Designing a nanobody against a Bacteroidota YopX domain

A glutamate sits on a helix of this YopX domain-containing protein from Bacteroidota, at the end of an acid-rich stripe. A neighboring strand and loops complete the site that our nanobody faces.

The target sequence: MKTQSVWMSYDLGIKGDYPGLYKWLDTNEAKECGNSVTYFKYKFSSDVMTELINDLQENIEFKNGDRVYAIFKHKNNDGKISTVGKFIIGNRKASPWEGYAPIDEDILDQ

The starting nanobody: DVQLVESGGGLVQPGGSLRLSCAASESSYFSKSAAWYRQGPGEQRELVAVIFSAGVKSYADSVKGRFTISRDNAKNMVYLLMSNLRPEDTAVYYCNRKFQTPWGQGTQVTVSS

Every structure and outcome here is a computer prediction, and none has been measured in the lab. Residues are numbered sequentially along each chain, not by an antibody scheme. All mutations are in the nanobody, and each design is built on and compared with the current lead, initially the starting sequence.

1. Do Lys32Leu, Tyr59Gln and Lys98Ile lose or gain affinity? Prediction: they lose it. In CDR3, Lys98 hydrogen-bonds to the target's Tyr42 and Lys43 backbone and forms a salt bridge with its Glu51. Isoleucine has no polar group for these jobs. That is a plausible cause, but Lys32 and Tyr59 also change, and no reliable binding pose emerges.

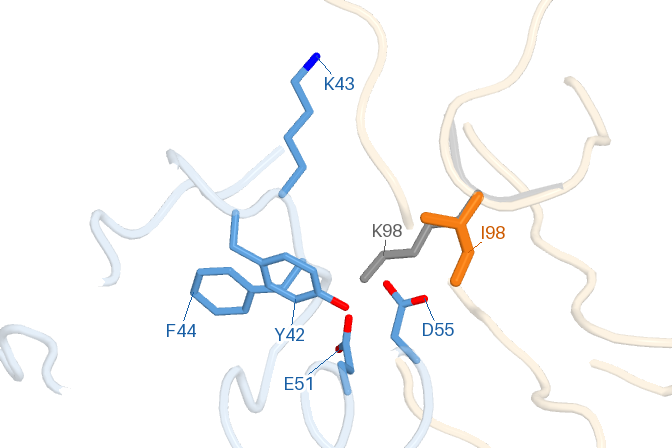
Lys98Ile near the target's Tyr42, Lys43 and Glu51, with the old side chain gray, the new one orange and target residues blue. Here and below, any dashes link polar atoms that lie close in one sampled model; some don't hold up in repeat predictions, and the text doesn't count them.

2. Would Phe52Met, Val56Phe and Phe99Ser hurt the nanobody's grip? Prediction: yes, they would weaken it. In CDR2, Phe52 lies against the target's Glu51, Asn54 and Asp55, while Val56 touches that same asparagine. Trading a flat ring for a flexible chain and adding bulk next door may spoil the fit, though the variant's placement is uncertain.

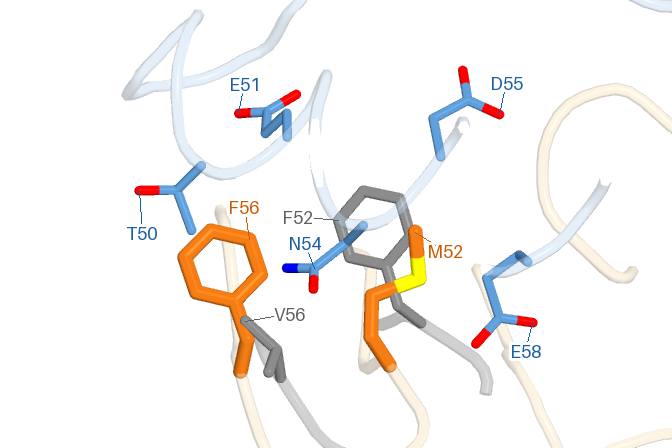
Phe52Met and Val56Phe beside the target's Glu51, Asn54 and Asp55.

3. Could Ala54Lys and Ser58Thr weaken the interaction? Prediction: unlikely; they should strengthen it. Ala54 only grazes the target, whereas lysine reaches far enough to hydrogen-bond to the target's Gln57. Thr58 preserves serine's hydrogen bonds to the target's Ser45 and Glu51 while adding a methyl group. Either could help, and both enter the current lead.

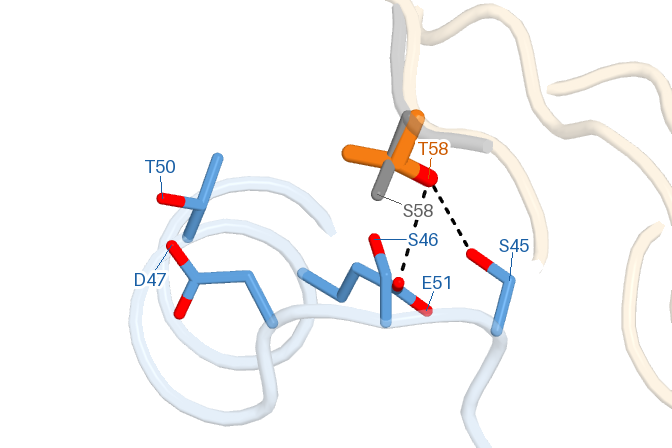
Ser58Thr beside the target's Ser45 and Glu51.

4. Do Phe52Leu, Val56Ile and Lys98Arg help or hurt? Prediction: they hurt badly. Each looks conservative, yet together they leave no dependable pose. Arginine keeps the charge of Lys98 in a broader tip, while the other two reshape the surface meeting the target's Asn54. Their effects cannot be separated here.

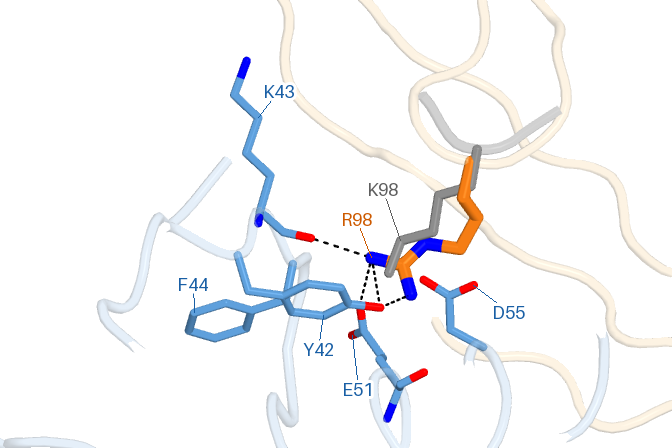
Lys98Arg near the target's Tyr42, Lys43, Glu51 and Asp55.

5. Verdict on Ser33Tyr and Phe99Glu? Prediction: detrimental. Ser33, in CDR1, makes a backbone hydrogen bond to the target's Glu58, and Phe99 rests on the target's Lys43. Glutamate might seem a natural partner for that lysine, but it also brings negative charge toward an acidic site. With no clear pose, the cause stays open.

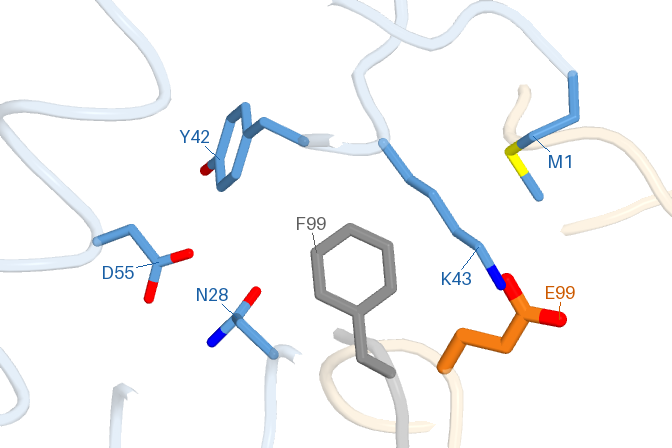
Phe99Glu near the target's Lys43 and Asp55.

6. Is affinity lost or gained with Ser33Pro, Phe52Leu and Ser53Thr? Prediction: much is lost. Proline lacks a backbone NH, so it probably cannot make the bond from position 33 to the target's Glu58. The Phe52 ring disappears too, and the complex cannot be modelled with confidence.

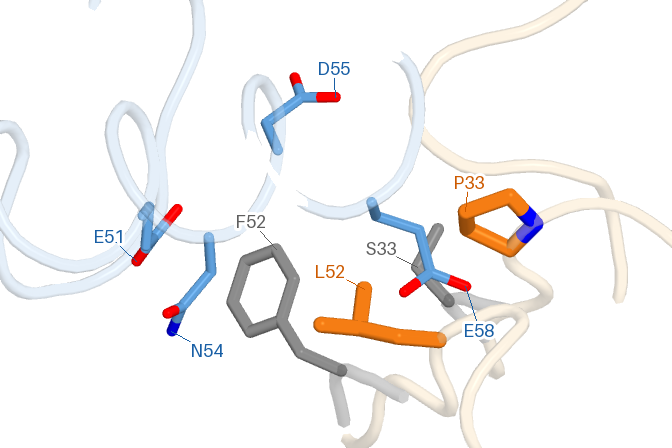
Phe52Leu and Ser33Pro near the target's Glu51, Asn54, Asp55 and Glu58.

7. Would Ser53Asp and Thr58Arg loosen the grip? Prediction: yes, severely. Ser53 sits against the target's Glu58, which would be expected to repel aspartate. Arginine replaces the compact hydroxyl that bonds to the target's Ser45 and Glu51, and may be too long. No trustworthy pose settles which matters more.

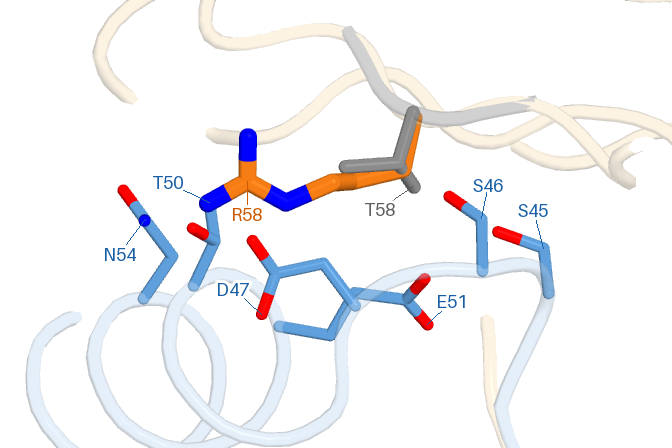
Thr58Arg near the target's Ser45, Ser46 and Glu51.

8. Could Lys32Ser, Tyr59Ile and Phe99Tyr weaken binding? Prediction: yes, probably by a lot. Lys32 lies along the target's Glu58 and bonds to its backbone, a reach serine may lack. Tyr59 holds the target's Ser46 through its own backbone, and Phe99 gains only a hydroxyl. The lysine is therefore a suspect, though the variant has no settled pose.

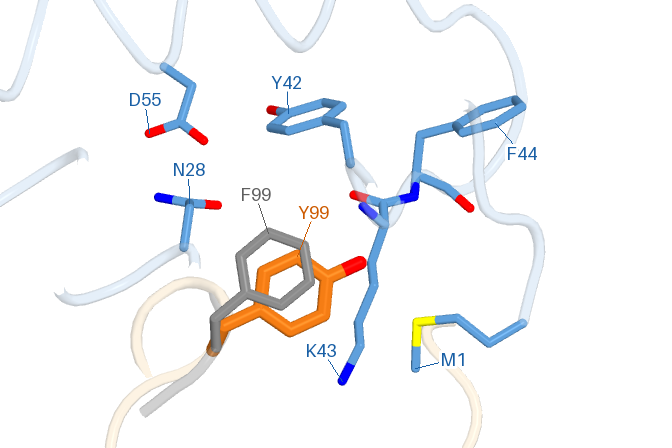
Phe99Tyr near the target's Asn28 and Lys43.

9. Do Ser33Leu and Lys98His help or hurt? Prediction: neither. Leu33 keeps the backbone bond to the target's Glu58. His98 gives up the salt bridge and the bond to the target's Tyr42, but nestles against that tyrosine and still bonds to the target's Lys43 backbone. A new hydrogen bond from Ser53 to the target's Glu58 may compensate. The current lead stays.

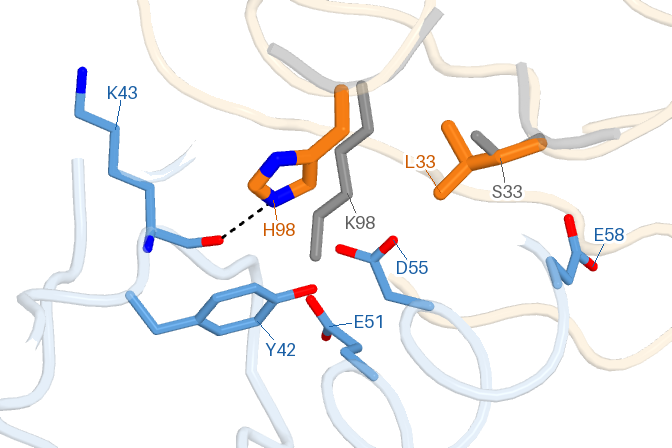
Lys98His and Ser33Leu with the target's Tyr42, Lys43, Glu51 and Glu58.

10. What is the verdict on Val56Leu? Prediction: strongly detrimental. Valine touches the target's Asn54, and this mutation alone leaves the nanobody without a convincing pose. The spot seems to suit a short, branched side chain, which fits the earlier losses involving the larger phenylalanine and isoleucine.

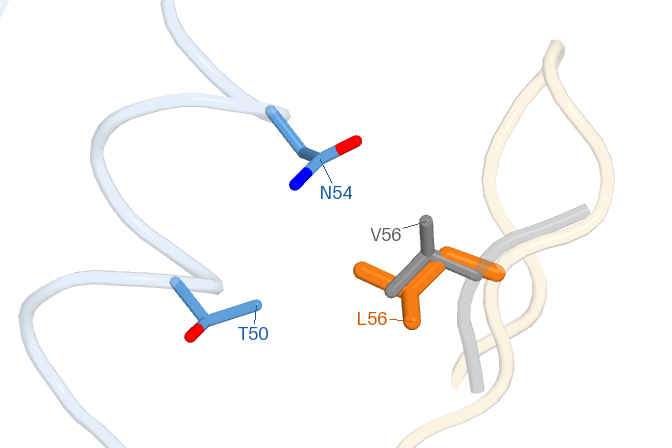
Val56Leu beside the target's Thr50 and Asn54.

11. Does affinity fall or rise with Ser28Gly, Phe99Gln and Thr101Asn? Prediction: it rises. Gln99 leans on the target's Lys43 as phenylalanine did, so a ring appears unnecessary. Positions 28 and 101 make no lasting contact before or after. Elsewhere, Ser53 gains a hydrogen bond to the target's Glu58, and Lys98 shifts its salt bridge from the target's Glu51 to Asp55. All three mutations carry forward, sharing the credit.

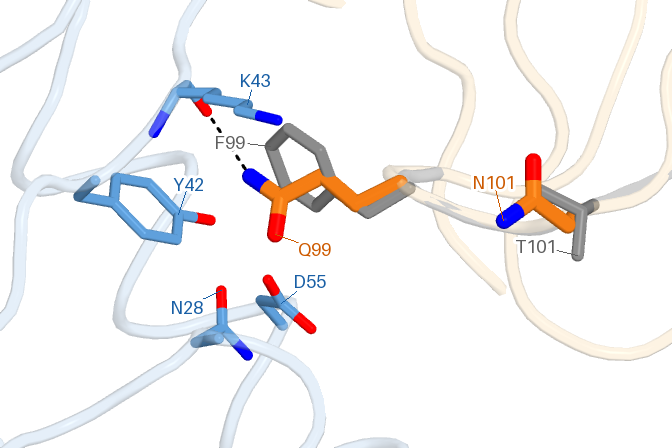
Phe99Gln and Thr101Asn near the target's Asn28, Tyr42 and Lys43.

12. Would Lys32Leu and Thr58Glu harm the grip? Prediction: yes, greatly. Lys32 now only brushes the target, while Thr58 still bonds to the target's Ser45 and Glu51. Setting one carboxylate beside another is the likelier problem, although no firm pose supports that reading.

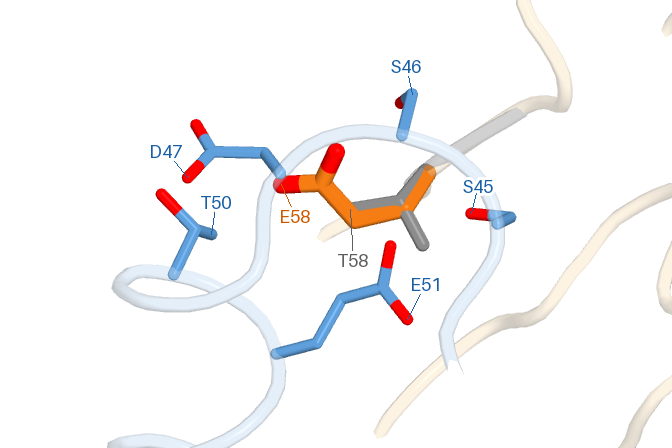
Thr58Glu near the target's Ser45, Asp47 and Glu51.

13. Could Phe52Asn, Thr58Asp and Lys98Ile weaken the interaction? Prediction: yes, very substantially. Together they remove the ring on the target's helix, put an acid beside its Glu51 and delete the charge paired with its Asp55. Any of these could explain why no credible pose remains.

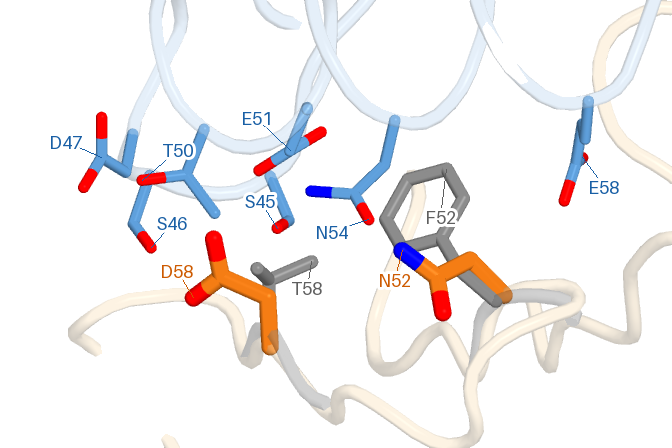
Phe52Asn and Thr58Asp near the target's Ser45, Glu51 and Asn54.

14. Does Tyr29Phe help or hurt? Prediction: it helps. Neither residue at this CDR1 position keeps steady contact with the target, and Gln99 actually loses its contact with the target's Lys43. The contacts do not explain the gain. Phe29 joins the current lead.

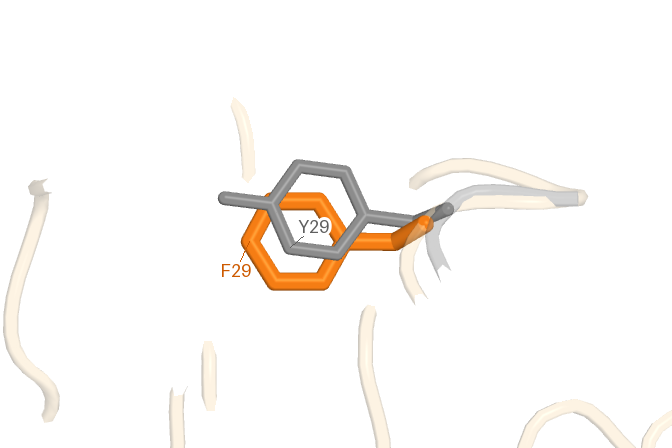
Tyr29Phe, with no target residue close enough to draw.

15. Verdict on Ser53Trp? Prediction: highly detrimental. Tryptophan keeps the backbone bond to the target's Glu58 and lies against its Gln57 and Glu58, but serine's side-chain hydrogen bond is gone. So is a backbone bond between framework Arg45 and the target's Met1. The bulky ring may nudge the whole nanobody out of position.

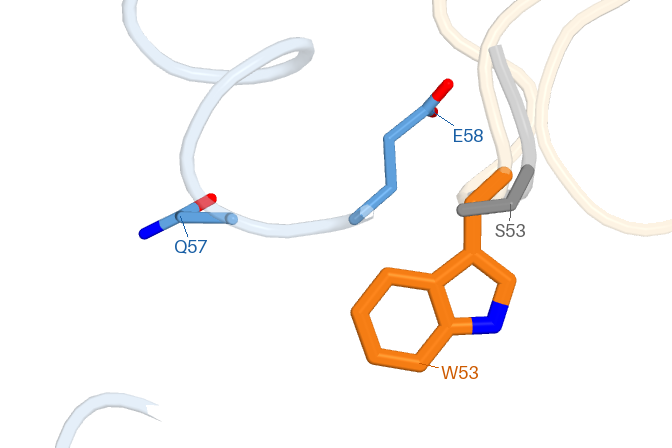
Ser53Trp beside the target's Gln57 and Glu58.

16. Do Ser53Met and Tyr59Leu cost or add affinity? Prediction: they add it. Met53 also gives up serine's side-chain bond, but lies along the target's Glu58 with the backbone bond intact. A flexible chain may fit where tryptophan's rigid ring fits poorly. Leu59 retains the backbone bond to the target's Ser46. Both enter the current lead, with neither tested alone.

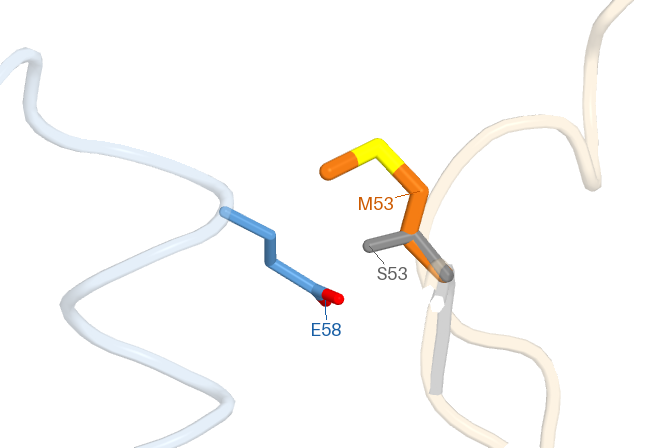
Ser53Met beside the target's Glu58.

17. Would Lys98Val and Gln99Thr hurt the grip? Prediction: yes, sharply. Lys98 now pairs with both Glu51 and Asp55 of the target while bonding to its strand, and Gln99 again touches its Lys43. Short, nonpolar valine cannot supply the lysine's links, which may be why the pose becomes unreliable.

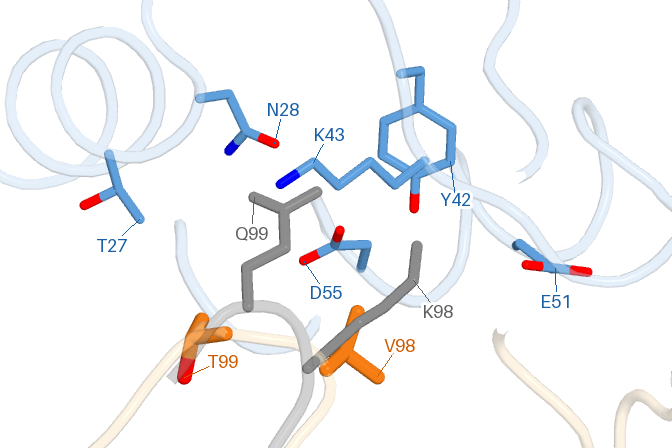
Lys98Val and Gln99Thr near the target's Tyr42, Lys43, Glu51 and Asp55.

18. Could Phe52Arg, Met53Arg and Lys98Tyr weaken binding? Prediction: yes, most likely by a wide margin. Arginines look attractive opposite an acidic helix, but these replace side chains that fit against it, and tyrosine forfeits the salt bridges of Lys98. No stable placement emerges, suggesting that added positive charge cannot make up for those losses.

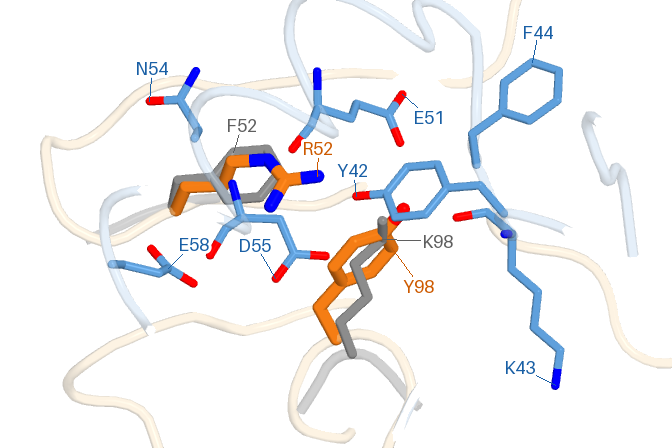
Lys98Tyr and Phe52Arg near the target's Tyr42, Glu51, Asp55 and Glu58.

19. Does Phe52Leu alone help or hurt? Prediction: it hurts a great deal. Leucine is hydrophobic too, but probably cannot cover the target's Glu51, Asn54 and Asp55 as the flat ring does, and no well-defined pose survives. This mutation could by itself account for the losses in designs 4 and 6.

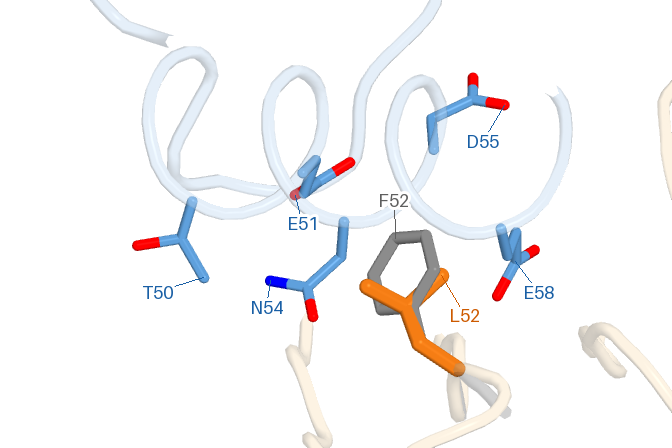
Phe52Leu beside the target's Glu51, Asn54 and Asp55.

Design 16 is the best overall, with a confidently modelled interface and far better predicted binding than the start. It carries Ser28Gly, Tyr29Phe, Ser53Met, Ala54Lys, Ser58Thr, Tyr59Leu, Phe99Gln and Thr101Asn.

Its sequence: DVQLVESGGGLVQPGGSLRLSCAASESGFFSKSAAWYRQGPGEQRELVAVIFMKGVKTLADSVKGRFTISRDNAKNMVYLLMSNLRPEDTAVYYCNRKQQNPWGQGTQVTVSS

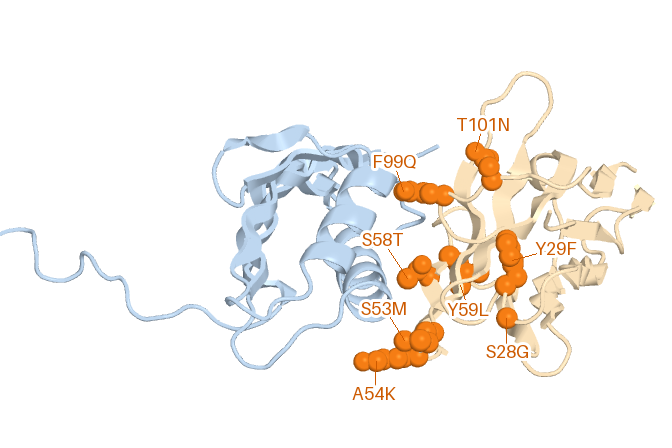
The final complex, with the target pale blue, the nanobody pale orange and side chains that differ from the start as orange spheres.

So what does this target want? Against its helix, the predictions favor a flat phenylalanine at nanobody position 52 and a compact valine at 56, the two best-supported preferences. They also favor a small hydroxyl side chain at 58, bridging the target's Ser45 and Glu51. At 98, lysine links the target's strand to its acidic helix, and histidine is the only substitute seen in a design that holds level.

Around the target's Glu58, the predictions favor keeping Lys32 and the backbone bonds from positions 33 and 53, with methionine or serine at 53. Leucine serves at 59 and glutamine at 99, while framework residues Tyr37, Arg45, Leu47 and Asp61 hold the target's N-terminus and nearby loop.

The predictions argue most clearly against leucine at 52 or 56 and tryptophan at 53. On evidence from combined mutations only, they also discourage acids at 53 or 58, proline at 33 and aliphatic side chains at 98.